# Mutating a minibinder against a CopY family regulator

The target is a CopY family transcriptional regulator from Actinomycetes.

Target sequence: MRGFGDLEAVVMDLLWSAGAPRTVRHVYEDLREQRQVAYTTVMTVMDNLHRKGWLHRQLAGRAYLYEPVRSREVYSAELMGEALAASADRTATLMHFVERMAPEEARLLRDALVQTMSEREPAGPPAPACGTDDTPRP

Starting binder: DIELLRRLFNELYRAFYYFFDEFFNRNDDDFFDDDDDDDDIIALFELMYYIFRDIEDIIDRLA

Here is the predicted structure of the unmutated complex.
């Protein structure tokens, strides 16, 4: 996963899949079934993810419970947006992405876009903000 | 003096990590299987670890 080290990515995936807050001990026990890992390594990774803003933690009794700040779907949407912003030609990038989609997924995307655009169009005056006050446009 | 503070902190952190590592090397299976008292000890080590991380960050920003 982009933006995460190898173990960080595994920990995030575990926490997203868990659907509930988890302690370092819970994550450690799951990880040791898959790979060799020290408890202190898992503790450090989860603390790093918290310091980076990826995890919320709250003290419950004697242990911290960690959970993702953002859903897997929100994270994935942010990655898609970053990839699109890095493109020199966003339209071409989107066309290639859509060409790879299954036909039924492309239809669902089209319907979602139509609905989203309809919900946004009746949003009052379209541009009262930056361009109308002091700055004449050339 | 920030160098002295850094050295003293590193020695303390190393001593803490040594005790923590020795505690876990007593056999992780026995440690986690014994009872809820081990959860209290683990919670204490985690809290101390987070405090040391915060102190380390402060020292690094001062240096």
């Amino acid at each position: 996963m982009r933006g995460f080290g190898d173990l960080e990515a595994v920990v995030m995936d575990l926490l997203w899949s868990a659907g509930a807050p988890r302690t370092v001990r819970h994550v450690y026990e799951d990880l040791r079934e898959q790979r060799q890992v020290a408890y202190t390594t898992v503790m450090t990774v989860m603390d790093n993810l918290h310091r980076k803003g990826w995890l919320h933690r709250q003290l419950a009794g004697r242990a911290y419970l960690y959970e993702p700040v953002r859903s897997r779907e929100v994270y994935s949407a942010e990655l898609m947006g970053e990839a699109l912003a890095a493109s020199a030609d966003r339209t071409a990038t989107l066309m290639h992405f859509v060409e790879r989609m299954a036909p039924e997924e492309a239809r669902l995307l089209r319907d979602a876009l139509v609905q989203t655009m309809s919900e946004r169009e009746p949003a009052g005056p379209p541009a009262p903000a930056c361009g109308t006050d002091d700055t004449p446009r050339p | 003096d920030i160098e002295l503070l850094r050295r003293l902190f590193n020695e303390l952190y190393r001593a803490f990590y040594y005790f923590f590592d020795e505690f876990f090397n007593r056999n992780d299976d026995d440690f986690f299987d014994d009872d809820d008292d081990d959860d209290d000890i683990i919670a204490l080590f985690e809290l101390m670890y987070y405090i040391f991380r915060d102190i380390e960050d402060i020292i690094d920003r001062l240096a």

Every structure and every effect on binding described here was computed, and none was measured.

## Round 1: D to Y at position 39

The first mutation fell in the binder's second helix. The starting design had no reliable placement on the target, so D39 had no identifiable partners. The result was a predicted loss of binding. The placement stayed uncertain, leaving no contacts to explain why, and the start remained the working design.

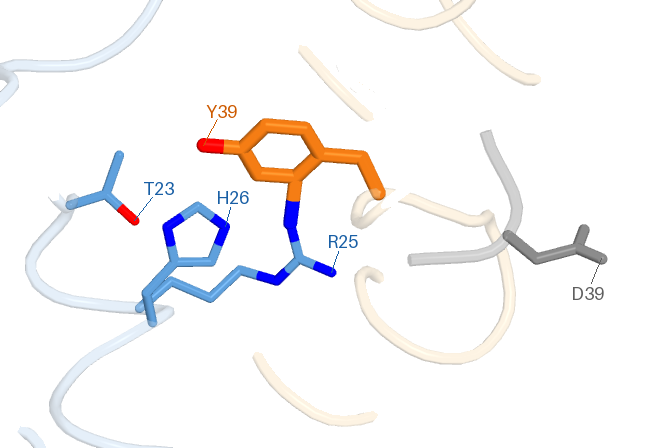
Binder position 39 going from D (gray) to Y (orange) near target T23, R25 and H26 (blue), with the old binder laid onto the new pose. In every panel, a dashed line is a polar contact in that particular model; a bond that most other predictions lack is treated as absent in the text.

## Round 2: D to P at position 40, R to H at position 53

Both residues sat in the second helix, with no known partners. The pair was predicted to diminish binding and was dropped. The pose remained unresolved; proline can disrupt a helix, but neither mutation could be singled out.

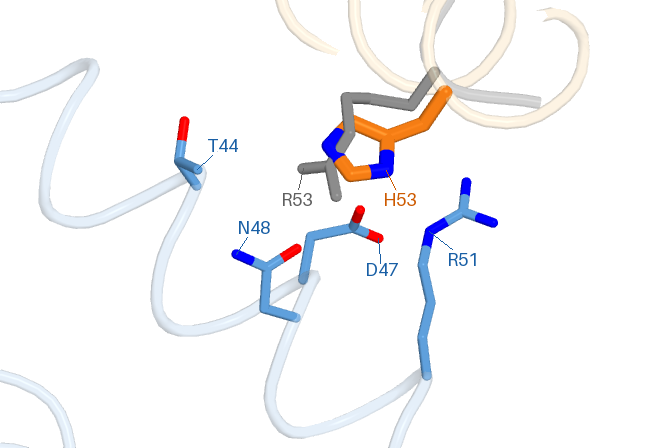
R to H at binder position 53, with target T44, D47, N48 and R51.

## Round 3: F to Y at position 32, Y to R at position 49

F32 lay in the binder's loop and Y49 in its second helix, their contacts likewise unknown. This variant was expected to be a weaker binder and was set aside. Again, no trustworthy pose emerged to suggest a reason.

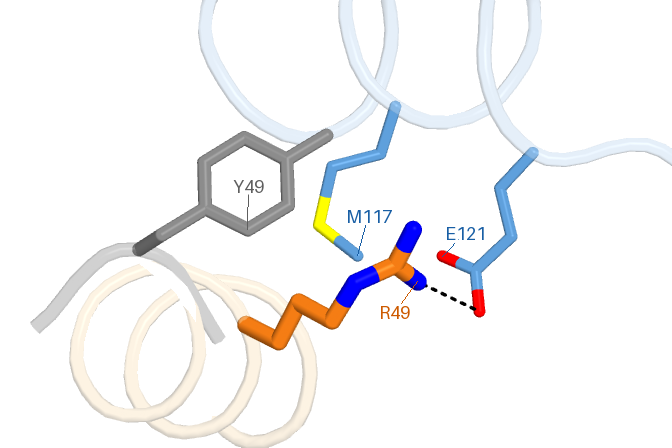
Y to R at binder position 49 near target M117 and E121, with the old binder laid onto the new pose.

## Round 4: F to G at position 24, I to V at position 42

These mutations shortened a side chain in each helix, neither with established contacts. A predicted loss followed, and the working design stood. Glycine tends to destabilize helices, though without a settled pose that explanation was only a guess.

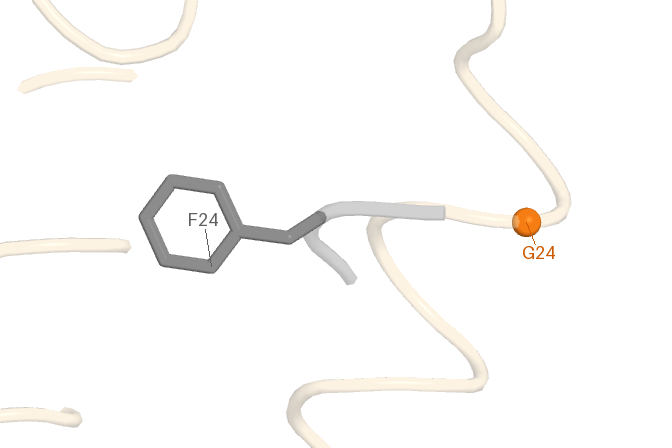
F to G at binder position 24, with the old binder laid onto the new pose and no target residue close enough to draw.

## Round 5: F to Y at position 31, D to A at position 33

Both were loop residues whose partners could not be assigned. Together the mutations were predicted to boost binding, and both entered the working design.

The binder now had a readable pose, yet neither Y31 nor A33 touched the target consistently, so their contacts did not explain the gain. Perhaps the very acidic loop's shape or charge mattered.

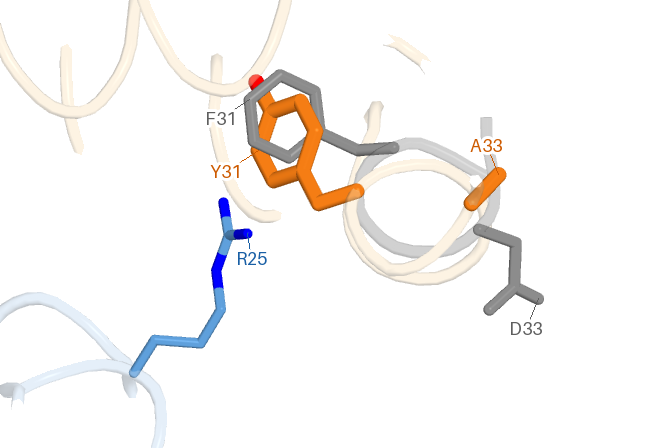
F to Y at binder position 31 and D to A at position 33, with target R25.

## Round 6: A to Y at position 43, L to E at position 47

On the binder's second helix, A43 had rested against target R62, and L47 against target Y64. The variant was expected to be a stronger binder, and both mutations were kept.

Y43 lay against target R62 and A63, while E47 formed a salt bridge with R62. A ring alongside an arginine and an acid at its tip plausibly suited this target loop, though their contributions were not separated. Binder Y49 also moved its hydrogen bond from target T44 to D47.

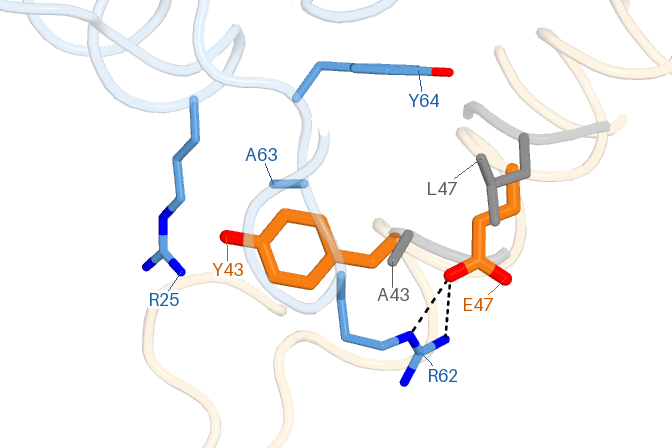
A to Y at binder position 43 and L to E at position 47, with target R25, R62, A63 and Y64.

## Round 7: Y to A at position 17, Y to F at position 43

Y17, in the binder's first helix, had leaned on target T40 and hydrogen-bonded to its backbone and to T44. Binder Y43 had covered target R62 and A63. The predicted loss was large, and both mutations were discarded.

A17 only grazed T40, F43 retained R62 but not A63, and binder E47 lost its salt bridge. Loosening separate patches at once may have been too costly.

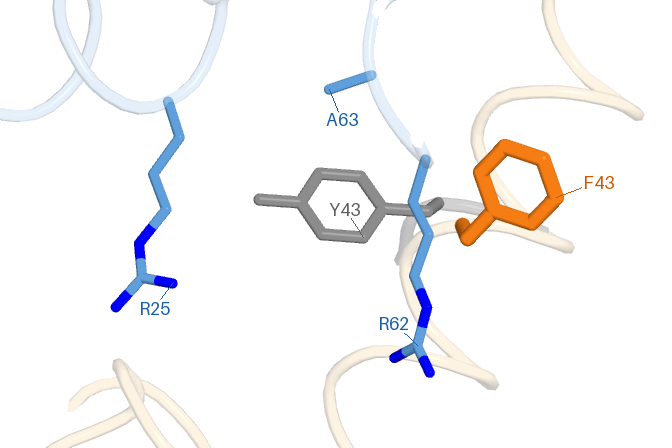
Y to F at binder position 43, with target R25, R62 and A63.

## Round 8: Y to A at position 17, N to E at position 25

Binder Y17 again gave up its hold on target T40 and T44, this time alongside N25, a first-helix residue with no consistent partner. Binding was predicted to diminish sharply, so the working design was unchanged.

A17 hardly reached T40, and E25 found no partner either. The likeliest reading was that nothing here made up for the tyrosine's contacts.

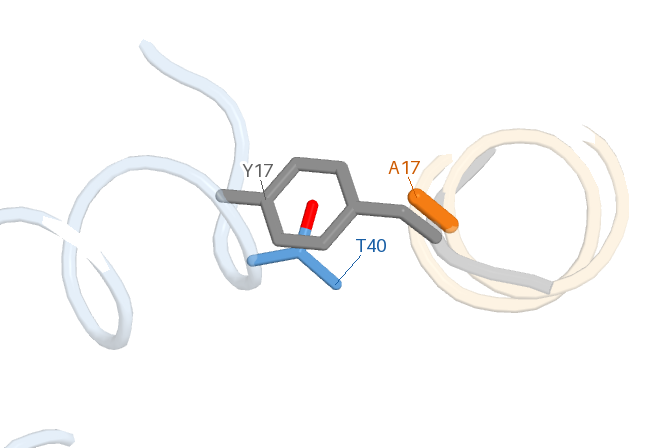
Y to A at binder position 17 near target T40, with the old binder laid onto the new pose.

## Round 9: F to E at position 24, Y to V at position 49

Binder F24 had nestled against target Y28 and Y39. Binder Y49 had touched target M43 and D47, hydrogen-bonding to the latter. The variant was expected to be a much weaker binder and was rejected.

It no longer had a dependable pose. Swapping one ring for a charge and the other for a short, branched side chain probably removed too much nonpolar packing.

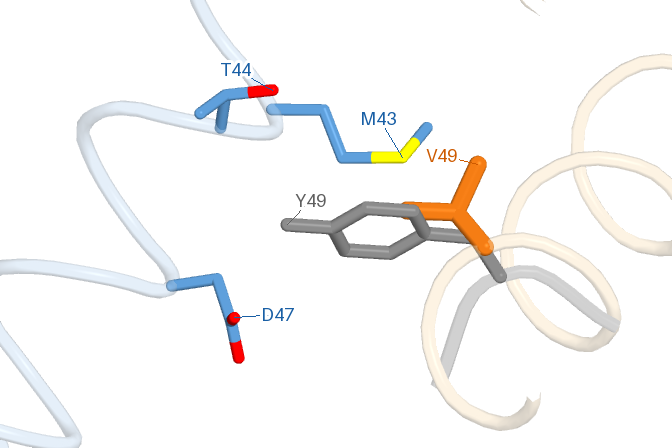
Y to V at binder position 49, with target M43, T44 and D47.

## Round 10: Y to A at position 17, Y to F at position 49

Binder Y17 had held target T40 and T44, while binder Y49 had engaged target M43 and D47. This pairing gave a predicted gain and became the working design.

A17 still only brushed T40, but F49 settled on M43 and T44. Binder D21 gained hydrogen bonds to the backbone of target Y39 and T40, and binder Y50 reached M43, although binder F32 and I42 left target Y39.

Alanine at 17 had appeared in two large predicted losses, so its effect seemed to depend on context. Removing the hydroxyl at 49 may have let the binder reseat, with D21 taking over backbone bonding from Y17. F49 was never tried alone.

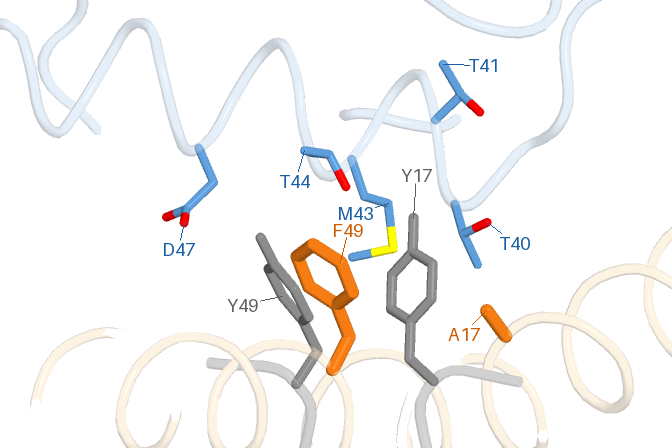
Y to F at binder position 49 and Y to A at position 17, with target T40, T41, M43, T44 and D47.

## Round 11: D to E at position 39, E to P at position 46

Binder D39 had formed a salt bridge with target R25. Binder E46 had pressed against target Y39 and M43 and hydrogen-bonded to that tyrosine. A steep predicted loss ruled the pair out.

The pose became uncertain. Since E39 preserved the charge, suspicion fell on proline, which lacks the backbone NH needed in the middle of a helix.

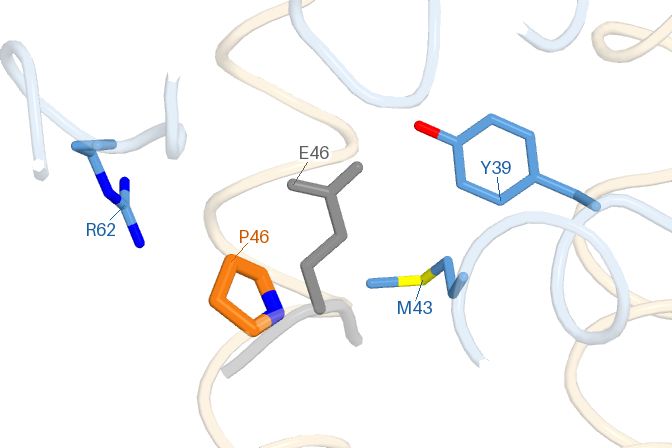
E to P at binder position 46 near target Y39, M43 and R62, with the variant laid onto the earlier design's pose.

## Round 12: Y to K at position 50, R to Y at position 53

Binder Y50 had contacted target M43 and Y64 and hydrogen-bonded to Y66. Binder R53 had made a salt bridge with target D47 and a hydrogen bond to N48, despite sitting near the like-charged R51. The mutations were predicted to diminish binding greatly and were not kept.

No clear pose survived. Lysine was probably a poor substitute for a ring on this nonpolar patch, and tyrosine could not supply the charge that paired with D47.

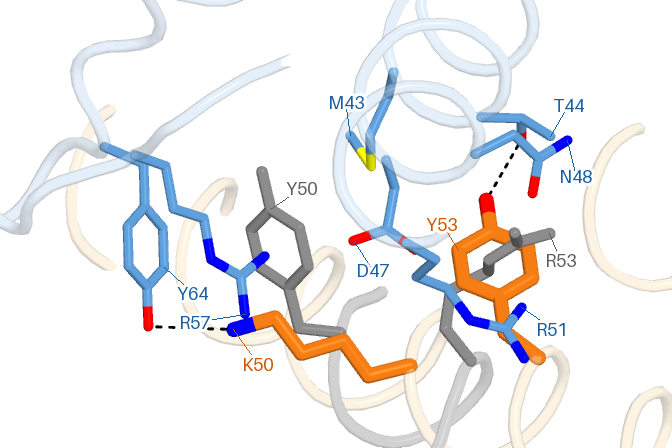
R to Y at binder position 53 and Y to K at position 50, with target M43, T44, D47, N48, R51, R57 and Y64.

## Round 13: F to M at position 24

Binder F24 had sat against target Y28 and Y39. With this single mutation the design was expected to be a stronger binder, and M24 was carried forward.

Methionine kept only Y39. Elsewhere, binder D21 reached target A38 and binder Y43 regained A63, while binder F20 left M43 and binder D54 lost its salt bridge to R51. A flexible, nonpolar side chain may have eased the overall fit while retaining packing that glycine or glutamate would struggle to provide.

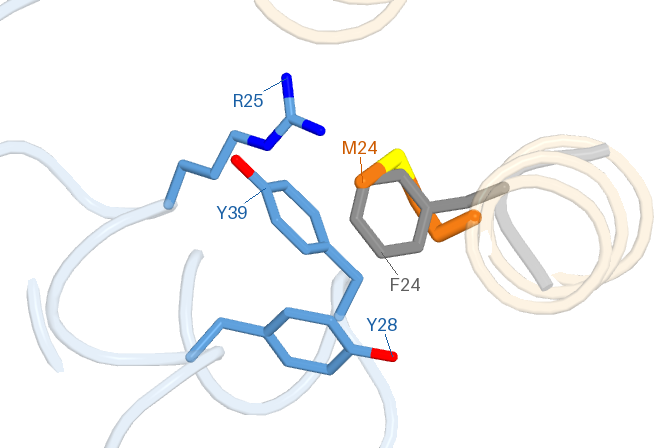
F to M at binder position 24, with target R25, Y28 and Y39.

## Round 14: I to V at position 42, D to A at position 57

In the second helix, I42 had skimmed target R25 and Y39, and D57 had formed a salt bridge with target R51. Predicted binding was essentially unchanged, and the working design stayed.

V42 was just as peripheral, and A57 made only glancing contact with R51. Binder D54 picked up a salt bridge to that arginine, possibly compensating.

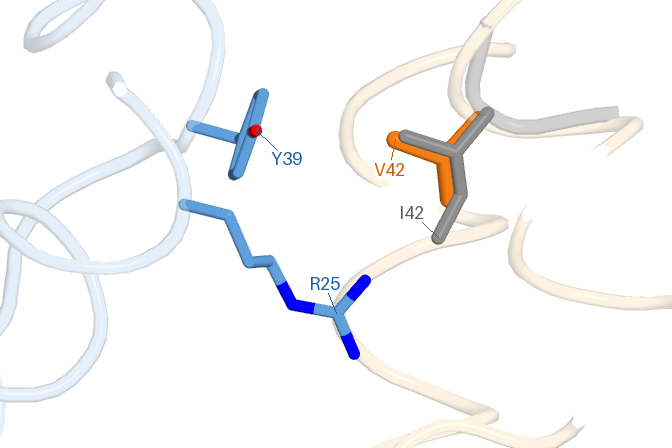
I to V at binder position 42, with target R25 and Y39.

## Round 15: A to I at position 17, D to P at position 21

Binder A17 had by now settled against target T40. Binder D21 had touched target A38 and T40, hydrogen-bonding to T40 and to the backbone of Y39 and T40. The variant was expected to be a far weaker binder and was dropped.

I17 had no lasting contact, and P21 merely rested on T40. Losing the aspartate's hydrogen bonds was a likely cause, though proline may also have distorted the binder's helix.

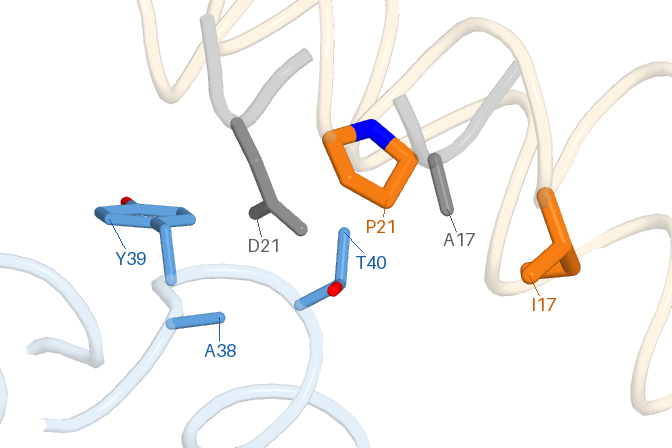
D to P at binder position 21 and A to I at position 17, with target A38, Y39 and T40.

## Round 16: E to L at position 46, E to R at position 47

Binder E46 had engaged target Y39 and M43, and binder E47 had paired with target R62. The outcome was a heavy predicted loss, and neither mutation was adopted.

L46 kept M43 but lost Y39, hydrogen bond included, while R47 made no stable contact. Replacing both acids, one with a positive charge, probably clashed with this arginine-rich surface.

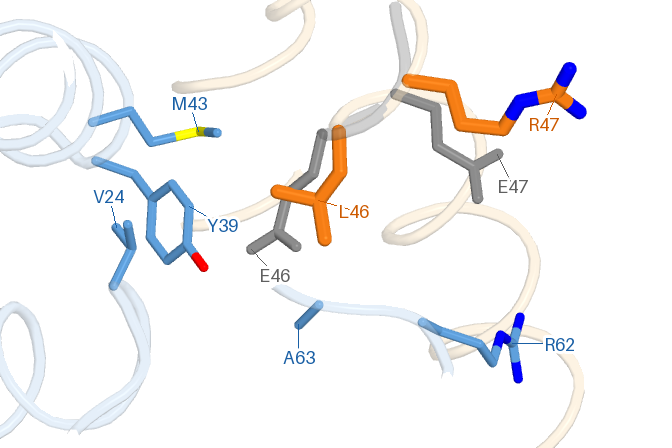
E to L at binder position 46 and E to R at position 47, with target V24, Y39, M43, R62 and A63.

## What this target wants

The best design combined the mutations from rounds 5, 6, 10 and 13. It had a confidently modelled interface and was expected to be a far stronger binder than the start.

Final binder: DIELLRRLFNELYRAFAYFFDEFMNRNDDDYFADDDDDDDIIYLFEEMFYIFRDIEDIIDRLA

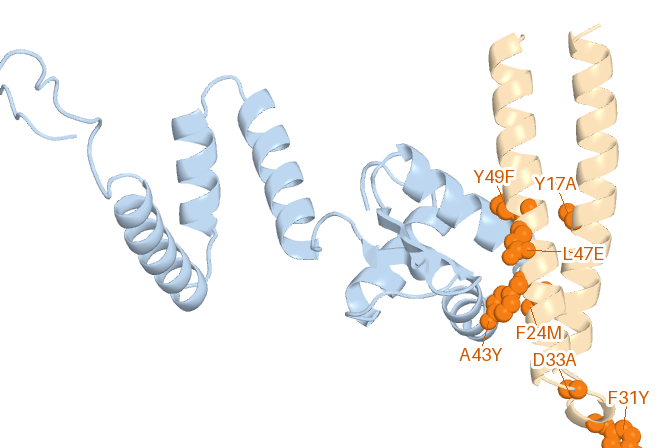
The final complex, with the target pale blue, the binder pale orange and side chains that differ from the start as orange spheres.

The predictions favor nonpolar packing around target Y39, T40, M43 and T44, supplied by binder F20, flexible M24 and the rings of F49 and Y50. Small A17 was favored only alongside F49. Polar side chains anchor this patch: binder D21 bonds to the backbone of target Y39 and T40, and binder E46 to Y39.

Around it, the predictions favor complementary charges. Binder D28 meets target R32, D39 meets R25, and D40 and E47 meet R62, which also supports binder Y43. Binder R53 pairs with target D47, while target R51 seems able to use an acid at either binder position 54 or 57.

The predictions argue against prolines in the binder's helices, charges at positions 24 and 50, a small side chain at 49, and giving up the acids at 21, 46 and 47. Those warnings come from paired mutations, so each position's share remains an inference.